Researcher: The target is a bacterial GyrI-like domain-containing protein: MEQKFEIKDVESLEVAYLLYKGHISGAQKEFPNIFKSIGGEIMGSPFIIYRNIDQNTKIGEFELCMPSNVSPIGYGVGKKKLPSFKALSIIHEGSYDTMDETYMRIRNYIEKNKIEITGIFWEIFIKGPSPIFKGDPNKYITEIIFPLVER

The starting minibinder is: MDVEEVIALIEELIEETESEKNKKFLRKALKMVKENPEEAMNKPALNVGLVAVAEDVEEQKRRRAQ

Backbone model:
Amino acid sequence: MEQKFEIKDVESLEVAYLLYKGHISGAQKEFPNIFKSIGGEIMGSPFIIYRNIDQNTKIGEFELCMPSNVSPIGYGVGKKKLPSFKALSIIHEGSYDTMDETYMRIRNYIEKNKIEITGIFWEIFIKGPSPIFKGDPNKYITEIIFPLVER
Amino acid sequence: MDVEEVIALIEELIEETESEKNKKFLRKALKMVKENPEEAMNKPALNVGLVAVAEDVEEQKRRRAQ
Repeated sequence: MEQKFEIKDVESLEVAYLLYKGHISGAQKEFPNIFKSIGGEIMGSPFIIYRNIDQNTKIGEFELCMPSNVSPIGYGVGKKKLPSFKALSIIHEGSYDTMDETYMRIRNYIEKNKIEITGIFWEIFIKGPSPIFKGDPNKYITEIIFPLVER
Repeated sequence: MDVEEVIALIEELIEETESEKNKKFLRKALKMVKENPEEAMNKPALNVGLVAVAEDVEEQKRRRAQ
């Protein structure tokens, strides 16, 4: 098994977003509402921006994002343009139950390579859970993005 | 669900929904599933959309049941 760590440019992106405060387990239930607010005009993978999270309680502040070029209507959903930035990118293949090991490897890589990160990170759901399809959690693909401090 | 069951579900939702926006999404989803079923069925954006449309159809049915 090979896990790749990559420094890459993340392109500027328009998103429909919902600021969510609470337990992370409730956050994903809001994505259908975001979808409805933009009339189904999705232009990419949904993702979550982790502004902060308490690792013990799993309570935090998140931005739930869907790429889109239309203005959302209703459900408390806003529109914004995310700037381009350089980031550390890591692909996690597997169930969310194994995510802690991936984050440990990320921390070690950051420390070893003396990488300066902002403290905010993204999880992009490239292949993920389906309430309709019984997927194999071991086949999920999540891209984890750590924006770098410029300089 | 297998691919044929997903196609049947999408076709049923196309027939049931009164929303032209939902029909547009469902026709796009149907094309994606027919052309590359494994890739389409593993896209979270597609799955979120199918859930959202199914919720709209259920709400539509509830309103019409009066």

Modeller: All structures and binding effects here are computed, not measured.

Researcher: Binder Val51 rests against target Pro32, and binder Asp56 forms a salt bridge with target Lys36. Say whether V51W+D56E raises binding.

Modeller: It doesn't; it lowers predicted binding, so the starting design remains the template, our running best. No reliable bound structure emerges. Glutamate keeps the charge, making tryptophan's bulk the likelier culprit, though neither mutation is tried alone.

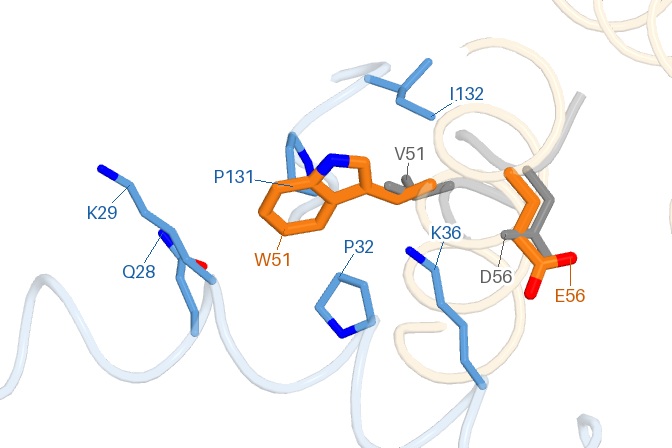
V51W+D56E near target Pro32, Lys36 and Ile132, with old side chains gray, new ones orange and target residues blue. These views use one predicted model apiece and draw its polar contacts as dashes; the text goes by what most predictions agree on, which may be fewer bonds.

Researcher: Binder Asn47 lies against target Ser130 and Phe133. Does N47S compromise recognition of the target?

Modeller: No, predicted recognition improves, and N47S enters the template. Serine gives up the Phe133 contact but hydrogen-bonds to target Ser130. Its short side chain probably places a hydroxyl at a suitable distance from this loop.

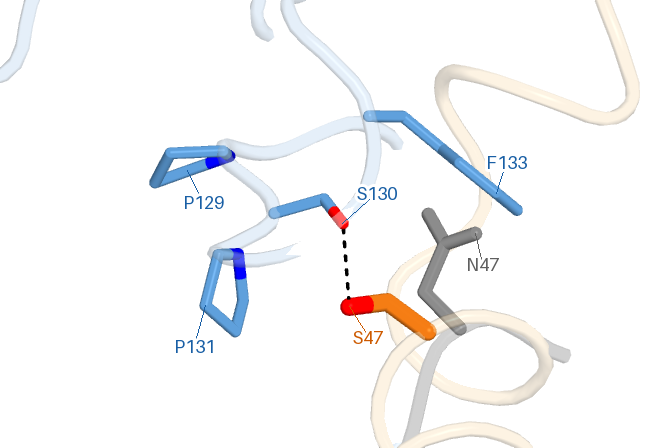
N47S beside target Ser130 and Phe133.

Researcher: Binder Glu38 pairs with target Lys139, binder Ser47 bonds to target Ser130, and binder Val48 sits against target Phe31, Pro32, Phe35 and Met66. Should I prioritize E38Q+S47N+V48L when choosing which binders to make?

Modeller: No, deprioritize it; predicted binding falls sharply, with no dependable placement of the binder. Removing a charge and undoing the serine plausibly both hurt, and leucine's share cannot be separated.

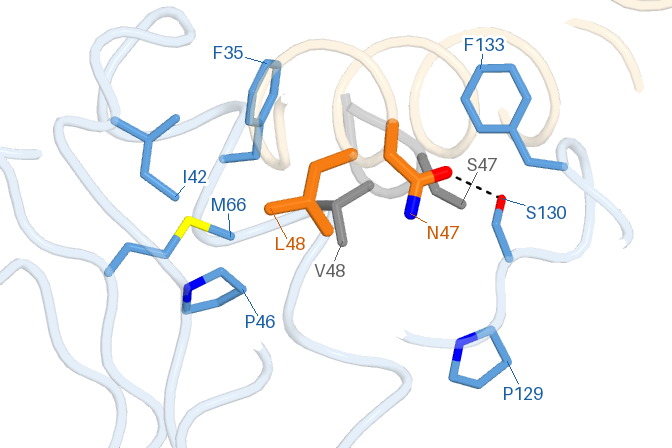
S47N+V48L near target Phe35, Met66 and Ser130.

Researcher: Binder Gly49 grazes target Phe35, and binder Leu50 contacts target Phe133. Does G49W+L50Y cost us anything in binding?

Modeller: Yes, predicted binding drops steeply, so the template stays. The bound arrangement is uncertain, but two large rings may crowd the interface, especially where glycine needs so little room.

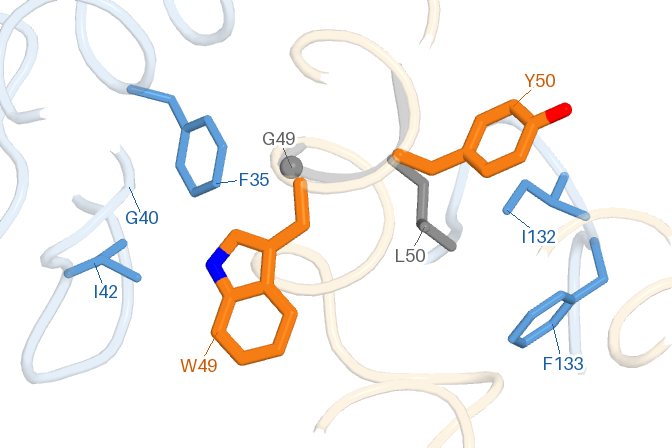
G49W+L50Y near target Phe35, Ile132 and Phe133.

Researcher: Binder Phe25, in helix 2, leans on target Phe35. How is the thermodynamic favourability of binding affected by F25P?

Modeller: It is predicted to go far down, and the mutation is dropped. No convincing complex forms. Proline removes the aromatic ring and lacks the backbone NH that helical hydrogen bonding uses, so it probably harms both contact and fold.

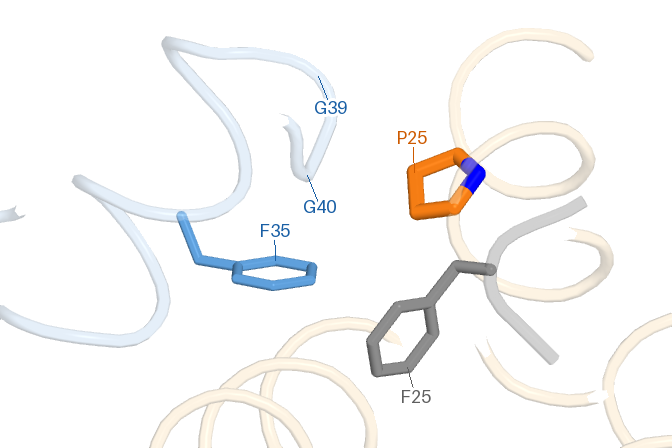
F25P near target Phe35, Gly39 and Gly40.

Researcher: Binder Val48 occupies the hydrophobic patch of target Phe31, Pro32, Phe35 and Met66. Say whether V48I raises binding.

Modeller: It does in the prediction, and the template takes it. Isoleucine touches target Phe31, Pro32 and Met66 and now reaches Pro46. It keeps valine's branching near the backbone while adding a carbon, which likely fills the patch better.

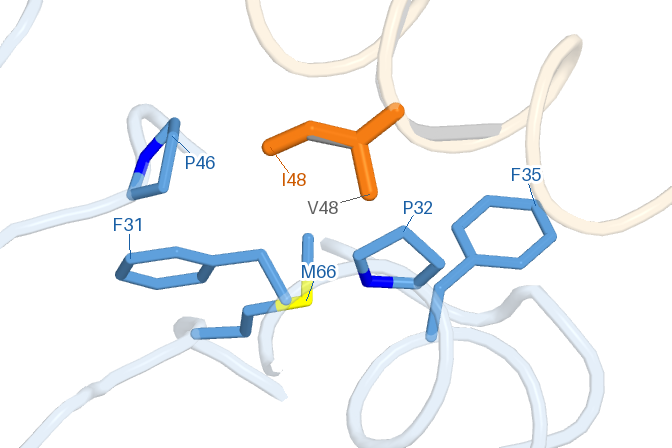
V48I among target Phe31, Pro32, Phe35, Pro46 and Met66.

Researcher: Binder Phe25 meets target Phe35, while binder Asn42 touches target Lys127 and shares a backbone hydrogen bond with target Gly128. Does F25W+N42H compromise recognition?

Modeller: No, modelled recognition improves, and both mutations carry forward. Binder Trp25 stays on target Phe35. Binder His42 keeps asparagine's contacts, adds target Gly135, Lys139 and Tyr140, and hydrogen-bonds to the backbone of target Asp136. Binder Met1 also gains a backbone bond with target Lys134. Either new ring may help by covering more surface; this step cannot say which.

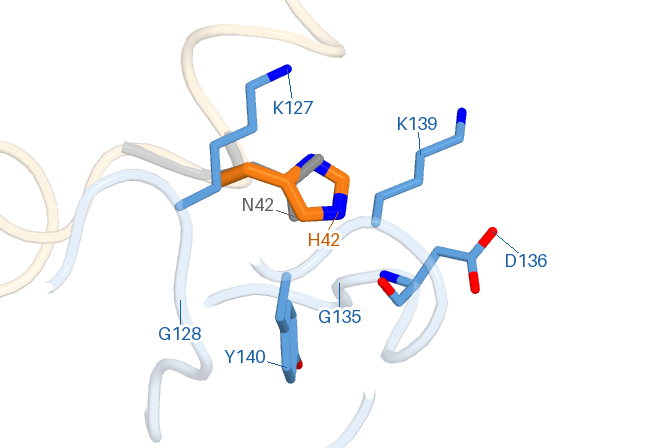
N42H beside target Lys127, Gly128, Asp136 and Tyr140.

Researcher: Binder Lys43, in a loop, only brushes target Phe133. Should I prioritize K43Q?

Modeller: No particular reason; expected binding is about the same, and the template keeps lysine. Glutamine makes no lasting target contact, which probably explains the indifference, although binder Glu39 gains a salt bridge with target Lys127.

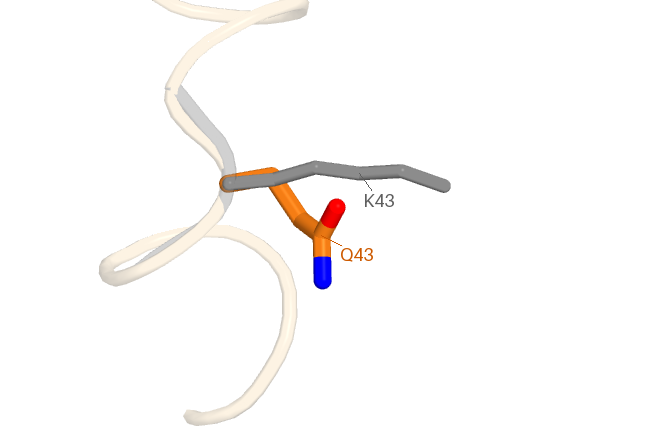
K43Q, with no target residue close enough to draw.

Researcher: Binder His42 nestles among target Lys127, Gly135, Asp136, Lys139 and Tyr140. Does H42Q cost us any binding?

Modeller: No cost; predicted binding holds, though the template retains histidine. Glutamine loses the wider contacts, keeps the backbone bond to target Gly128 and hydrogen-bonds to target Lys127. Either that bond compensates or histidine's extra reach matters little.

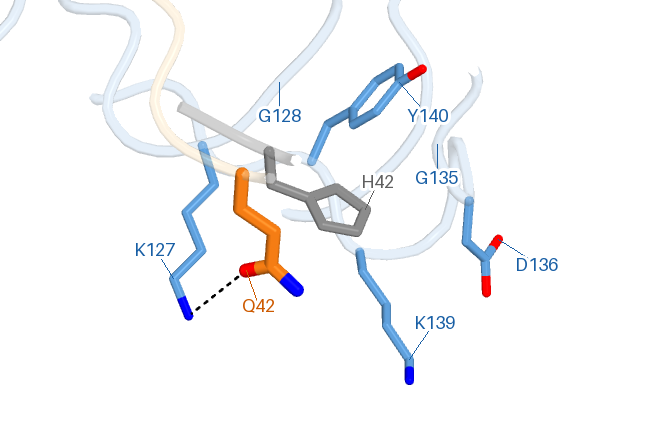
H42Q near target Lys127, Gly128 and Tyr140.

Researcher: Binder Met41 touches target Phe133, binder Pro44 fits against target Pro46, Phe125 and Lys127, and binder Ile48 fills the hydrophobic patch. How does M41L+P44G+I48V affect the favourability of binding?

Modeller: Computed favourability goes down greatly, and the template stands. The binder finds no trustworthy position. Valine reverses an earlier gain, and glycine removes proline's packing surface and rigidity; both are plausible causes, but the blame cannot be divided.

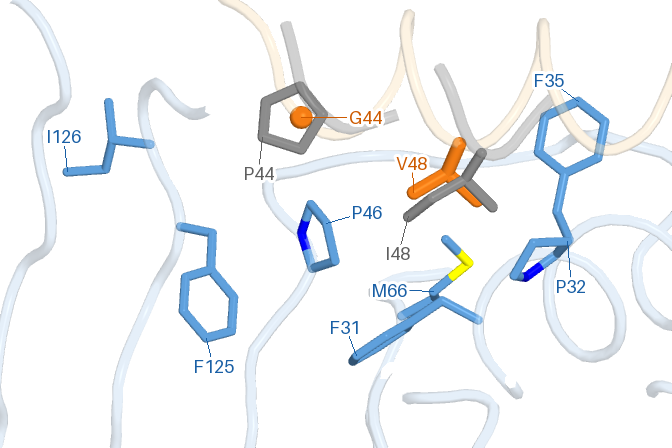
P44G+I48V near target Phe31, Pro46, Met66 and Phe125.

Researcher: Binder Met41 lies on target Phe133, while binder Ala54 has no stable partner on the target. Say whether M41K+A54Q raises binding.

Modeller: It does, as modelled, and both join the template. Binder Lys41 still meets target Phe133, presumably through its hydrocarbon stem, and binder Gln54 just skims target Ile132. Binder Val6, Val33 and Pro44 gain contacts with target Ile132, Phe133 and Ile126 respectively, while binder Leu46 and Leu50 leave Phe133. This repacking may help, but the mutated residues' own contacts don't explain the gain.

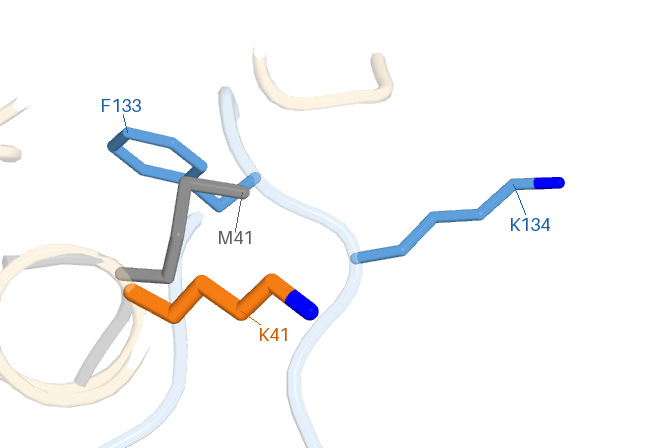
M41K beside target Phe133 and Lys134.

Researcher: Binder Ala8 and Glu12, in helix 1, make no sustained target contact. Does A8E+E12R compromise recognition?

Modeller: No, predicted recognition is essentially unaffected, and the template is unchanged. The new side chains don't engage the target either, so their charges probably lie too far away to matter.

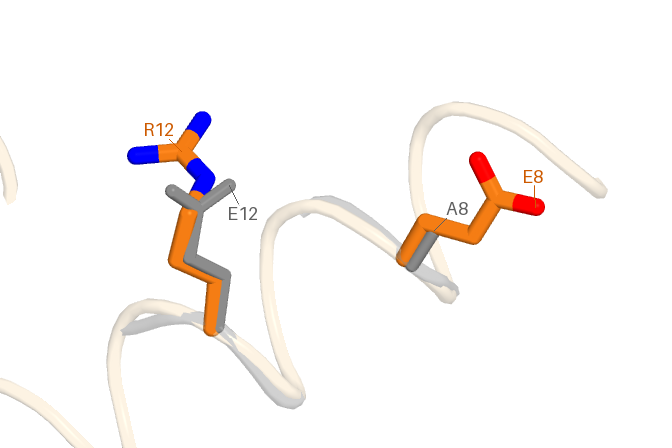
A8E+E12R, with no target residue near enough to show.

Researcher: Binder Asn22, Lys43 and Arg64 also lack steady partners on the target. Should I prioritize N22F+K43D+R64H?

Modeller: Yes, prioritize it; predicted binding rises, and all three enter the template. Binder Phe22 now reaches from helix 2 onto target Phe35, Lys36 and Gly39, while binder Asp43 and His64 stay unengaged. Burying the new ring is the likeliest reason, though no step isolates it.

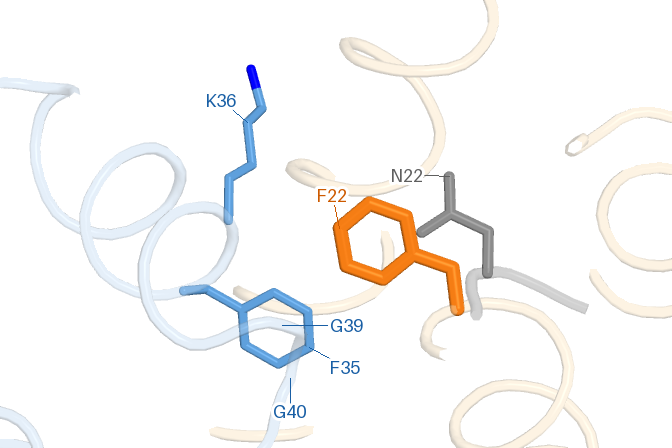
N22F beside target Phe35, Lys36 and Gly39.

Researcher: Binder Val6 touches target Ile132 and Phe133, binder Ser47 bonds to target Ser130, and binder Glu55 pairs with target Lys36. Does V6T+S47P+E55S cost us anything?

Modeller: Yes, much of the predicted binding is lost, and none is kept. Binder Thr6 preserves valine's contacts. Binder Pro47 touches target Ser130 and Pro131 without the hydrogen bond, and binder Ser55 offers target Lys36 a hydrogen bond in place of a salt bridge. These polar losses, perhaps with proline straining helix 4, could together account for the drop.

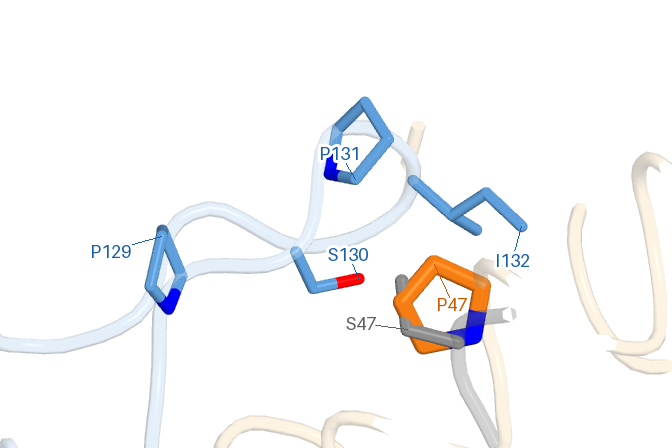
S47P beside target Ser130 and Pro131.

Researcher: Binder His42 spans target Lys127 and the loop around Asp136, and binder Ile48 contacts target Phe31, Pro32, Pro46 and Met66. How is the favourability of binding affected by H42D+I48W?

Modeller: It is about unchanged in the prediction, so the template stays. Binder Asp42 retains only target Lys127 and the Gly128 backbone bond. Binder Trp48 leaves target Met66 but adds Gln28, Phe125 and Pro129, while binder Glu38 and Glu39 lose their salt bridges. Gains and losses may cancel, and the patch apparently accommodates a large ring.

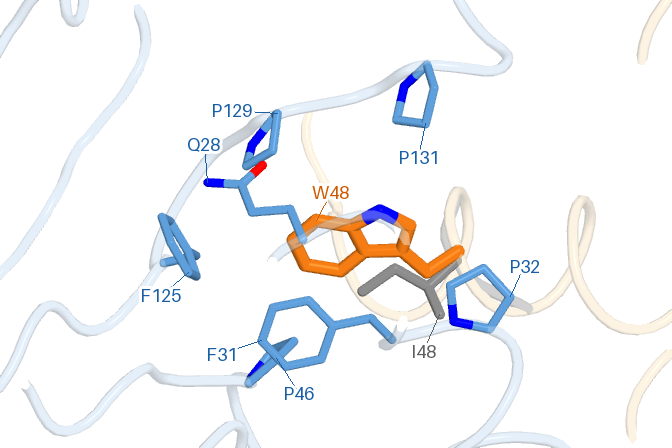
I48W among target Gln28, Phe31, Phe125 and Pro129.

Researcher: The template's His42 still touches target Lys127, Gly135, Lys139 and Tyr140. Say whether H42Y raises binding.

Modeller: It doesn't; predicted binding is flat, and histidine remains. Tyrosine reproduces those contacts and the bonds to the backbones of target Gly128 and Asp136. Every residue tried here keeps the Gly128 bond, which may matter more than the side chain.

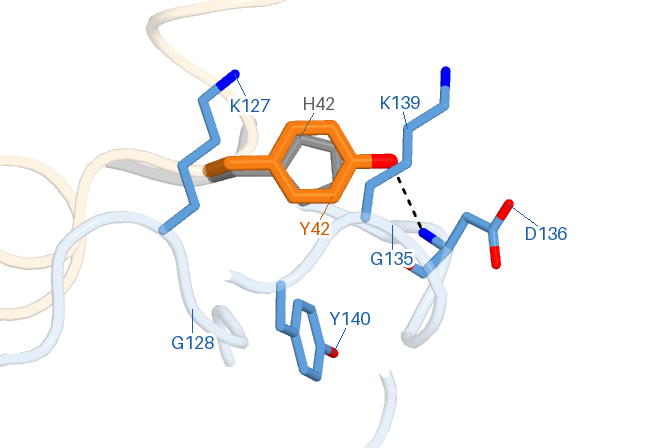
H42Y near target Lys127, Gly128, Asp136 and Tyr140.

Researcher: Which design comes out best overall?

Modeller: The template carrying N22F+F25W+M41K+N42H+K43D+N47S+V48I+A54Q+R64H, which has a confidently modelled interface and is predicted to bind far better than the start: MDVEEVIALIEELIEETESEKFKKWLRKALKMVKENPEEAKHDPALSIGLVAVQEDVEEQKRRHAQ

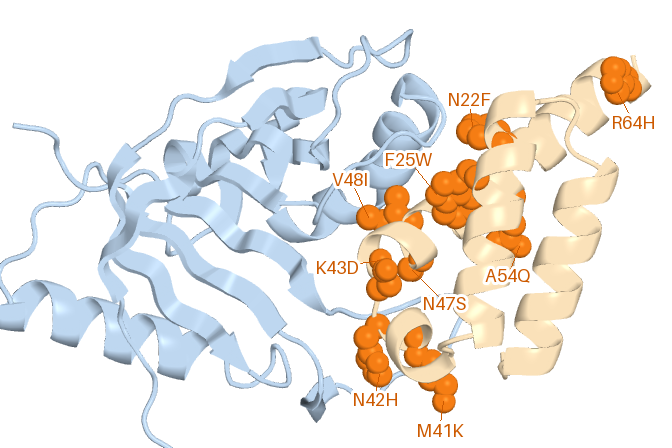
The whole final complex, with the target pale blue, the binder pale orange and side chains that differ from the start as orange spheres.

Researcher: What does this target want from a binder?

Modeller: The predictions favour a hydrophobic centre on binder helix 4, with Pro44 against target Phe125 and isoleucine at 48 against target Phe31, Pro32, Pro46 and Met66. They favour aromatics at binder positions 22 and 25 over target Phe35, serine at 47 to bond with target Ser130, and nonpolar surface around target Ile132 and Phe133. At the rim, the best design pairs binder Glu38, Glu39 and Glu55 with target Lys139, Lys127 and Lys36 respectively. Binder position 42 accepts histidine, glutamine or tyrosine.

They argue against proline at binder position 25. Judging only from combined mutations, they also disfavour proline at 47, glycine at 44, bulky rings at 49 to 51, and removing the charge at 38 or 55.